Nanobody variants against the archaeal ribonuclease VapC

Target, VapC: MPVVDTEFLFALSPGDPRHGRALRLLSMKGLKVPDTALLEFQVVLRARGRKPGEIAAAMNALKHVFKSYRVREVSTIGTELFVRQAELEEKYGLSYFDSMIAASALAVDGVIVSDDRAFDRVPGLRRIPLG

Starting nanobody (VHH): EVQLVESGGGVVQPGGSLRLSCAASGFSLSTSYSYWYRQAAGIERELIASILWTGKAEYVKSVKGRFTISRDNSENTMYLQMNSLRAEDTGLYYCATLPLGGGWGGSKLHWGQGTLVTVSS

Co-folded model of the target and the binder:
Amino acid sequence: MPVVDTEFLFALSPGDPRHGRALRLLSMKGLKVPDTALLEFQVVLRARGRKPGEIAAAMNALKHVFKSYRVREVSTIGTELFVRQAELEEKYGLSYFDSMIAASALAVDGVIVSDDRAFDRVPGLRRIPLG
Amino acid sequence: EVQLVESGGGVVQPGGSLRLSCAASGFSLSTSYSYWYRQAAGIERELIASILWTGKAEYVKSVKGRFTISRDNSENTMYLQMNSLRAEDTGLYYCATLPLGGGWGGSKLHWGQGTLVTVSS
């Protein structure tokens, strides 16, 4: 069952140009959200200047989407993940957060939902595009 | 300017029904995450129902099966149909919304002023 990346989480907003594609993928059932993608999501909101109350509201909305569409949150963060993250970043030149999310996907089942073709560089990782 | 105006509160007998309305302006409910909260005297405000922009709704256990949240996009109005009312449903009912038409983090949660529901014999 595939892991989603942070781009997918942003696409769940009705104002996002990828929203229709994200909704179609939600019908797959069994999607998993890694803690690494959730971490990046809230970091990006913070970097965009969002206040803690606004971030809390966004996270609560996202939690409702996961409940309504039976999306599971999975814990992948630990020392082994960060060893893998650093190796992927060094060997394949992924960005910091992309290498973390790739490491999460490999720890789950090696399948990621993403339009980011950088993931194609990672052996053992299969990418399903949003469309 | 974002505004939410609740109406439809009142006094009703136990077992009765009431329909609350939340009229929205300055944004579209069809692209928003919307909620009903209630607050009984001396108690923290509690979430009771929510509706995604997709139309999927969720309820807390104490109201599930008795309350229905819905939305009329053409009137830009959200509703809470409350059936089989009980004394413990007495409280101030608030609608709240997170406009998402501008994407995540582009808005904060907005609140109405509240409408009072009293369930008493």
């Amino acid at each position: 069952m595939p892991v989603v990346d942070t781009e997918f989480l942003f696409a769940l907003s009705p104002g996002d140009p990828r929203h229709g594609r994200a909704l179609r993928l939600l019908s797959m059932k069994g999607l998993k959200v890694p803690d690494t993608a959730l971490l990046e999501f809230q970091v990006v909101l913070r970097a965009r200047g969002r206040k803690p109350g606004e971030i809390a509201a966004a996270m609560n909305a996202l939690k409702h989407v996961f409940k309504s569409y039976r999306v599971r949150e999975v814990s992948t963060i630990g020392t082994e993940l960060f060893v893998r993250q650093a190796e992927l970043e060094e060997k394949y030149g992924l960005s910091y957060f992309d290498s973390m999310i790739a490491a999460s996907a490999l720890a789950v089942d090696g399948v990621i939902v993403s339009d980011d073709r950088a993931f194609d560089r990672v052996p053992g990782l299969r990418r399903i595009p949003l469309g | 300017e974002v505004q939410l105006v609740e109406s439809g509160g009142g006094v009703v007998q136990p077992g009765g029904s009431l329909r609350l309305s939340c009229a929205a302006s300055g944004f579209s409910l069809s692209t928003s995450y919307s909620y009903w909260y209630r607050q009984a005297a001396g108690i923290e405000r509690e979430l009771i129902a929510s509706i995604l922009w997709t139309g999927k709704a969720e309820y807390v256990k104490s109201v599930k099966g008795r309350f229905t949240i819905s939305r009329d996009n053409s009137e830009n109005t959200m509703y809470l149909q409350m059936n089989s009312l009980r004394a413990e449903d007495t409280g101030l009912y608030y609608c709240a919304t997170l406009p998402l038409g501008g994407g995540w983090g582009g808005s904060k949660l907005h609140w109405g002023q509240g409408t009072l529901v009293t369930v008493s014999s």

The site is mostly helical. Target residues A57, A61, H64, V65, K67 and S68 face the binder's CDR loops, with target P14 and H19 nearby, while target F10, L12, F41, A58 and L62 form a hydrophobic pocket. Numbering is sequential along each chain and follows no antibody scheme. All structures are predicted, and the binding outcomes are computed from them rather than measured. Each candidate is built on and compared with the baseline, the best design so far.

The first candidate combines Y33->E, L52->V and G103->F. Y33 in CDR1 rests on target A61 and H64 and hydrogen bonds to the histidine, L52 in CDR2 lies against target H64 and V65, and G103 in CDR3 grazes target S13. It is predicted to bind far more weakly, and no reliable pose emerges. A charge beside alanine, a shorter hydrophobic side chain or a crowded loop could each be responsible.

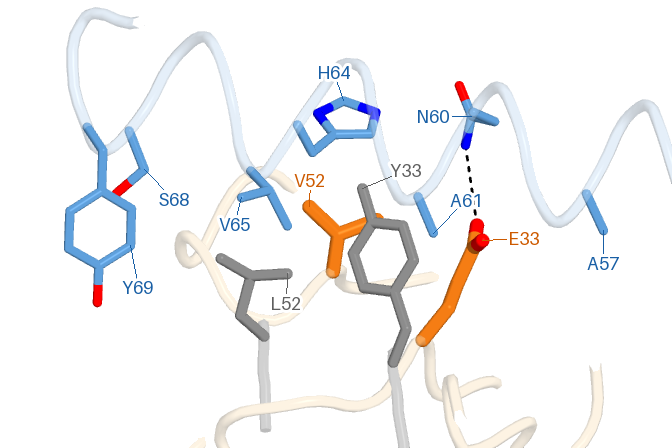
Y33->E and L52->V near target A61, H64 and V65, with old side chains in gray, new ones in orange and target residues in blue. Only one of the repeated predictions is pictured each time, with dashes for its possible hydrogen bonds; the text follows the consensus of the predictions, so the two can differ.

L52->M comes with W53->V, both in CDR2. The leucine contacts target H64 and V65, while the tryptophan covers target P14, H19 and V65 and hydrogen bonds to H19. Predicted binding is greatly reduced, and the binder's placement becomes uncertain. Valine has neither the broad ring nor the NH of tryptophan, a plausible cause, though methionine may contribute.

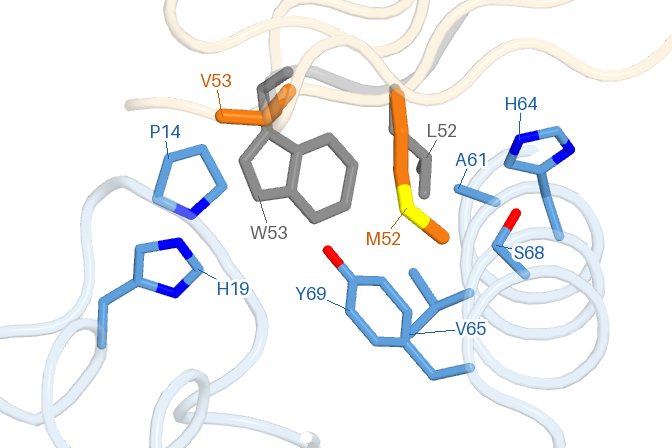
L52->M and W53->V, overlaid on the baseline pose, near target P14, H19, H64 and V65.

Y33->T and L100->Y replace the ring on target A61 and H64 and a CDR3 leucine that touches target P14 and bonds through its backbone to target S13. The pair is expected to hurt badly. There is no dependable structure to inspect, but threonine may be too short to stand in for the ring, or the new tyrosine too bulky.

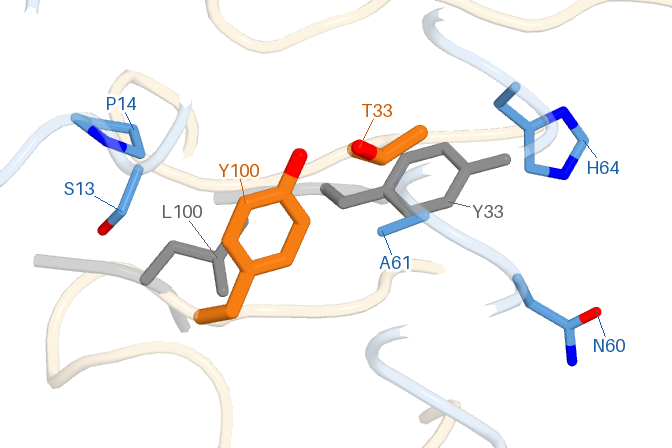
Y33->T and L100->Y with target S13, P14, A61 and H64.

Within CDR3, the next candidate makes L98->K, W104->I and G105->E. L98 touches target A57, and the G105 backbone bonds to target R50. W104 fills the hydrophobic pocket and hydrogen bonds to the backbone of target L9 and F10. This candidate underperforms severely in silico and has no trustworthy pose. Isoleucine probably underfills the pocket and has no side-chain donor, although the new charges could also matter.

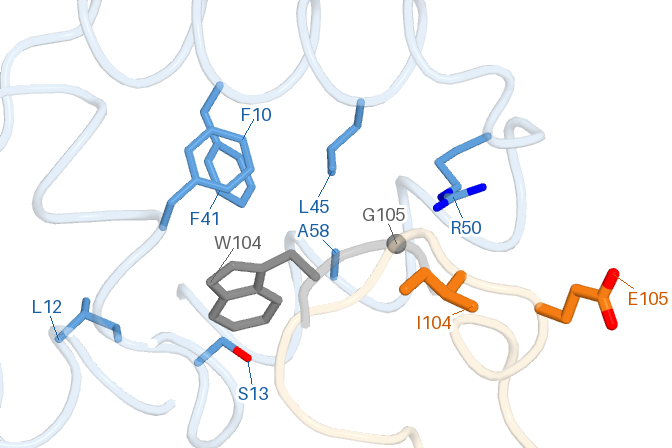
W104->I and G105->E, overlaid on the baseline pose, near target F10, F41 and R50.

W53->H, E58->Q and G106->E are tried together. W53 spans target P14, H19 and V65, and G106 only brushes target R50. E58 in CDR2 lies against target H64, with a salt bridge to target K67 and a hydrogen bond to target S68. The set is predicted to be very harmful, leaving the binding mode unresolved. The smaller ring at 53 may cover too little surface, but its effect is not isolated.

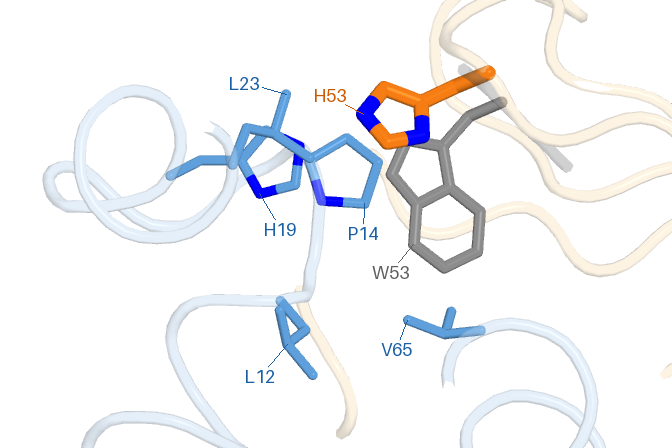
W53->H beside target P14, H19 and V65.

E58->Y and L100->V change the partner of target K67 and the leucine on target P14. Predicted binding is sharply reduced. Y58 still lies against target H64 and K67, without the salt bridge or the bond to target S68, and V100 keeps the leucine's contacts. The lost polar contacts are the visible difference, but a beta-branched valine could also strain CDR3, so the cause stays open.

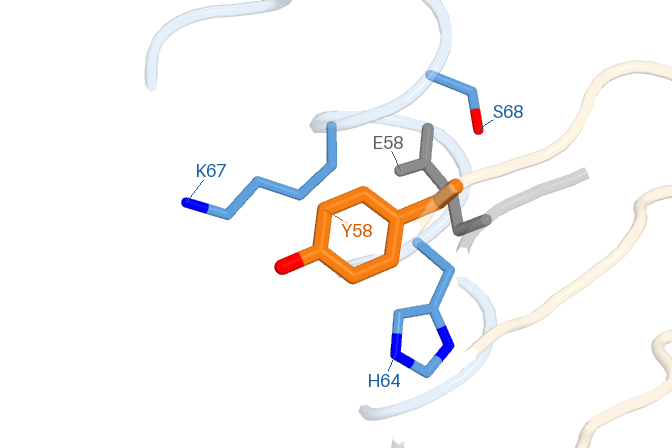
E58->Y with target H64, K67 and S68.

Another candidate carries L52->T, E58->R and G101->A. These replace the leucine on target H64 and V65, the glutamate paired with target K67, and a CDR3 glycine skimming target G15. It is predicted to bind more tightly and becomes the baseline. T52 touches only target H64, R58 lies along target H64 and K67, and A101 remains marginal. Binder W53 trades packing on target H19 for target A61. These contacts do not explain the gain, which comes despite the lost salt bridge.

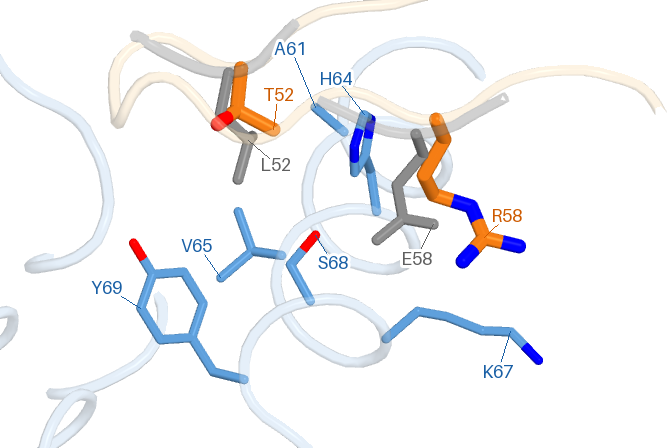
L52->T and E58->R near target H64, V65 and K67.

T52->L is paired with K56->S in CDR2. The threonine touches target H64, while the lysine lies across target S68 and Y69 and bonds through its backbone to target H64. Predicted binding is improved, and both changes carry forward. L52 reaches target V65 again, and S56 keeps the backbone bond while adding side-chain bonds to target H64 and S68. Binder W53 returns to target H19, and binder Y33 gains target N60 but loses its hydrogen bond to target H64. Fuller hydrophobic packing, a well-placed hydroxyl or both may account for the gain.

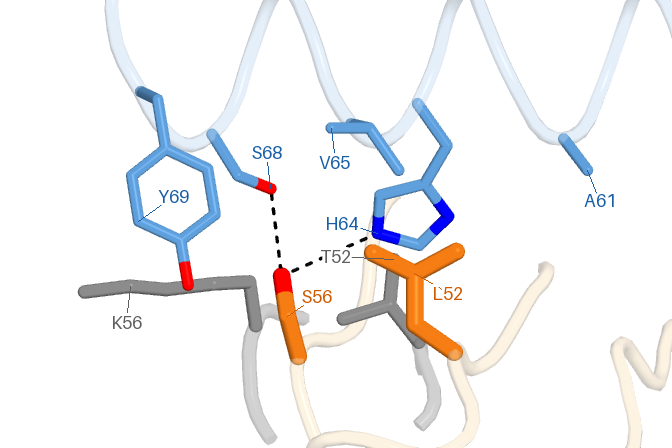
T52->L and K56->S with target H64, V65, S68 and Y69.

R58->N and W104->Y alter the arginine along target H64 and K67 and the tryptophan in the pocket. The candidate underperforms by a wide margin in silico. N58 keeps the same neighbors, but Y104 loses target L12 and A61 and the bonds to the backbone of target L9 and F10. Binder W53 also loses its bond to target H19. Tyrosine likely cannot match the indole's shape and donor position, though asparagine may share the blame.

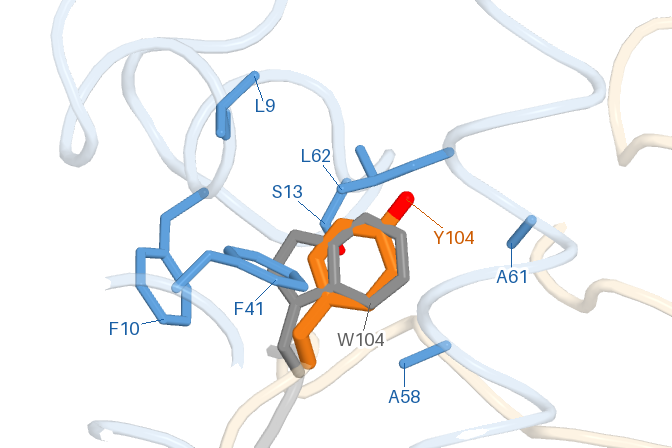
W104->Y among target L9, F10, F41, A58 and L62.

R58->E changes that same arginine on target H64 and K67, alongside P99->D at a CDR3 position with no consistent target contact. This pair outperforms the baseline in silico and is kept. E58 restores the salt bridge to target K67, D99 finds no stable partner, and binder L100 and L109 lose backbone bonds to the target. Charge pairing may help, but so may freeing the loop from proline's constraint.

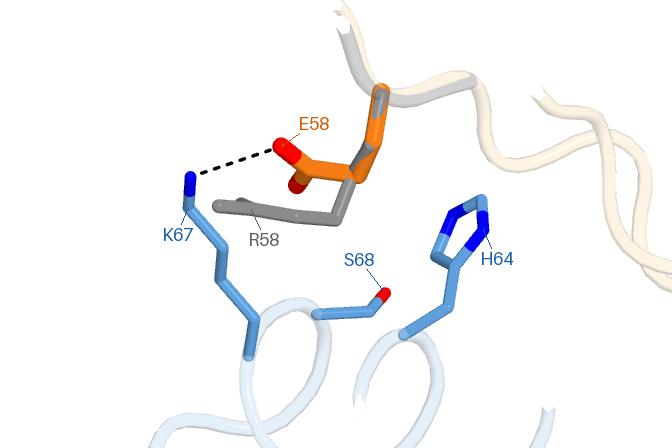
R58->E beside target H64, K67 and S68.

G105->W and G106->Q add side chains beside target R50, which bonds to the backbone of the first glycine and hardly meets the second. Predicted binding is essentially unchanged, so the baseline stays. W105 keeps the bond and reaches target F10, V44 and R48, while Q106 remains peripheral. The added packing may be offset by the loss of glycine's backbone freedom.

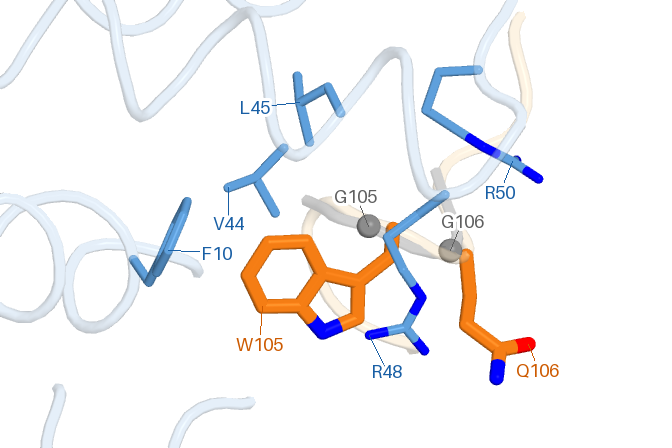
G105->W and G106->Q near target F10, V44, R48 and R50.

I51->L and E58->D affect a CDR2 residue that grazes target H64 and the glutamate bridging to target K67. They are predicted to be harmless but bring no clear gain and are not kept. L51 is still marginal, and D58 retains the salt bridge, so the shorter acid apparently reaches far enough.

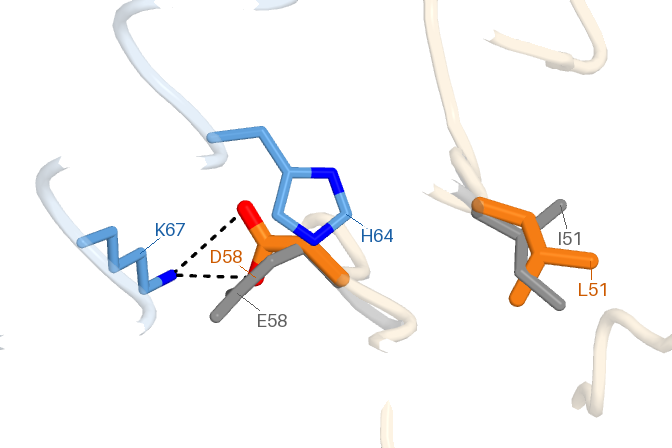
I51->L and E58->D with target H64 and K67.

In the binder, A57->P and A101->S replace one alanine that brushes target H64 and another with no lasting contact. The candidate is predicted to bind about as well as the baseline, which stands. Neither new residue gains a contact, consistent with both lying at the edge of the interface.

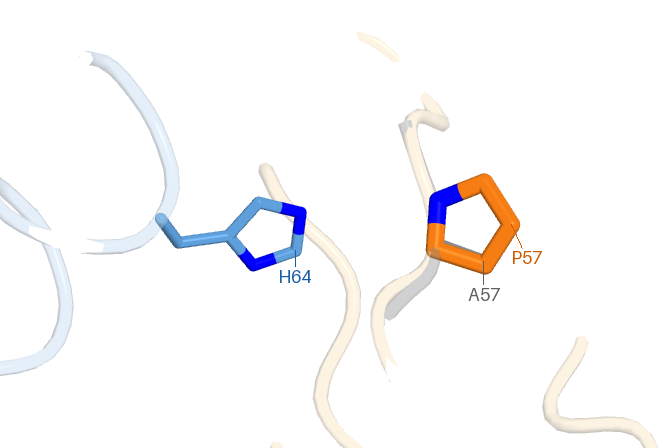
Binder A57->P near target H64.

S50->L and T54->L put leucines in CDR2, where the serine hydrogen bonds to target H64 and the threonine now only skims target Y69. This is expected to hurt greatly. L50 presses on the histidine without a hydrogen bond. Binder Y33 loses target N60 and H64, binder W104 loses target L12, and binder Y35 picks up target A57. Extra bulk at 50 probably shifts the interface, although 54 is not tested separately.

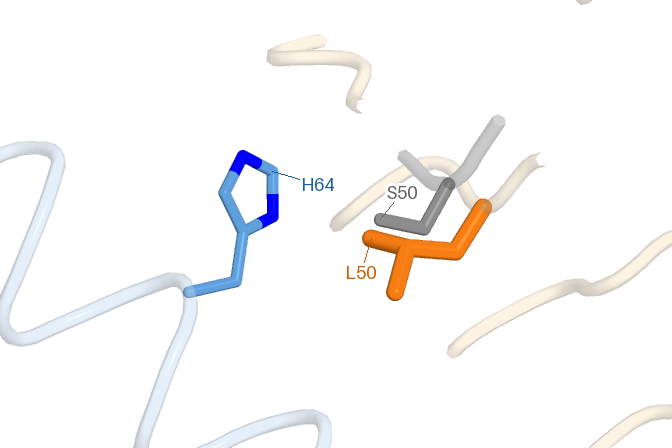
S50->L beside target H64.

E58->F replaces the acid paired with target K67, and A101->S again changes an alanine with no regular partner. Predicted binding is about the same, and neither is adopted. F58 lies against target H64 and K67 without a salt bridge, S101 stays unengaged, and binder K108 approaches the like charge of target R50. Packing can apparently substitute for charge at 58. That casts suspicion on L100->V in the earlier E58->Y candidate, although both the ring and the baseline differ.

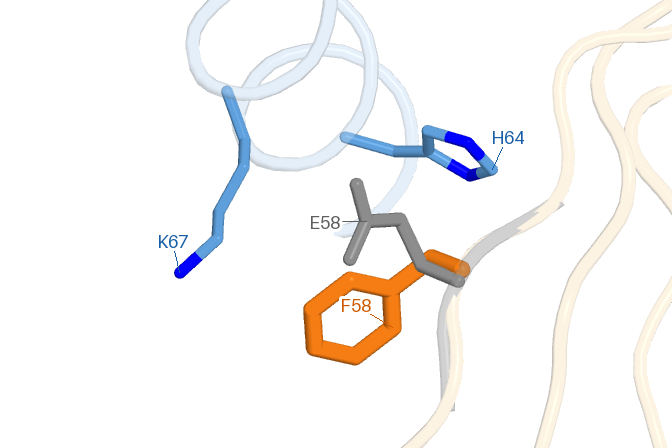
E58->F with target H64 and K67.

In CDR1, T31->F and Y33->R replace the threonine on target P14 and the tyrosine over target N60, A61 and H64. The candidate is predicted to bind much more weakly and cannot be placed reliably. A flexible, charged arginine may be a poor substitute for a flat ring on this helix, though phenylalanine could contribute.

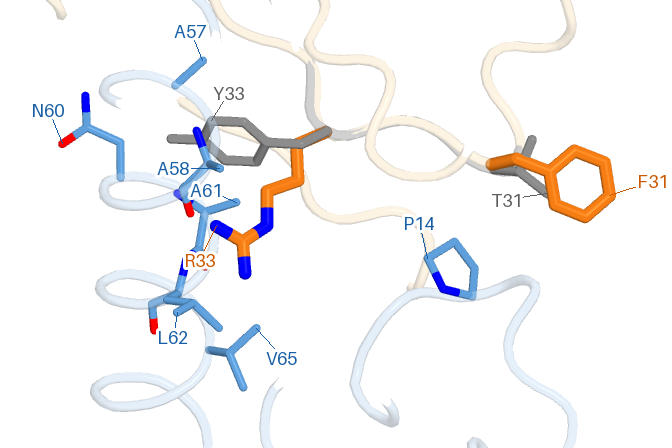
T31->F and Y33->R, overlaid on the baseline pose, near target P14, N60 and A61.

T31->Y and G105->Q change the threonine on target P14 and the glycine whose backbone bonds to target R50. The pair is predicted to be neutral, and the baseline is retained. Y31 touches target P14 and G15, while Q105 keeps the backbone bond and adds target F10, V44 and R48. Position 31 seems to have room for a ring, which points to Y33->R as the likelier problem in the previous candidate.

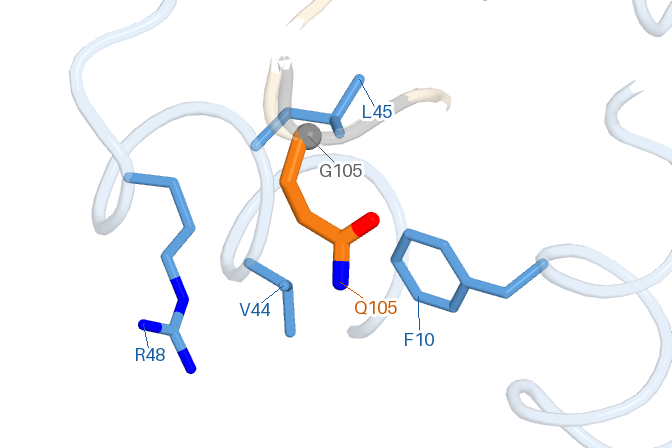
G105->Q near target F10, V44, L45 and R48.

The best design overall is the baseline reached with R58->E and P99->D: EVQLVESGGGVVQPGGSLRLSCAASGFSLSTSYSYWYRQAAGIERELIASILWTGSAEYVKSVKGRFTISRDNSENTMYLQMNSLRAEDTGLYYCATLDLAGGWGGSKLHWGQGTLVTVSS

With L52 and E58 restored, it differs from the start by K56->S, P99->D and G101->A, none of them tested alone. It is predicted to bind far more tightly than the start, with a confidently modelled interface.

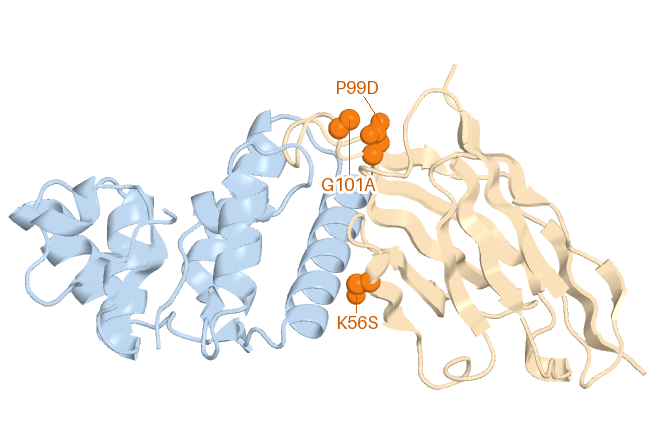
The final complex, with the target in pale blue, the binder in pale orange and side chains that differ from the start as orange spheres.

For this target, the predictions favor a binder built around aromatic anchors: W104 in the hydrophobic pocket and bonded to the target backbone, W53 across target P14, H19 and V65, and Y33 on target N60, A61 and H64. Every candidate that replaces one is predicted to bind far more weakly, although each also carries other changes.

Around target H64, they favor small hydroxyl side chains at binder 50 and 56, with leucine at 52 reaching target V65. An acid at binder 58 pairs with target K67, but phenylalanine does about as well in silico. In CDR3, the favored design has L98 on target A57 and A58 and L100 on target P14, with D99 and A101 possibly acting through loop shape. Binder positions 31 and 105 accept larger side chains without a predicted gain. The changes to avoid are shrinking or charging the aromatic anchors and, probably, crowding target H64 from binder position 50.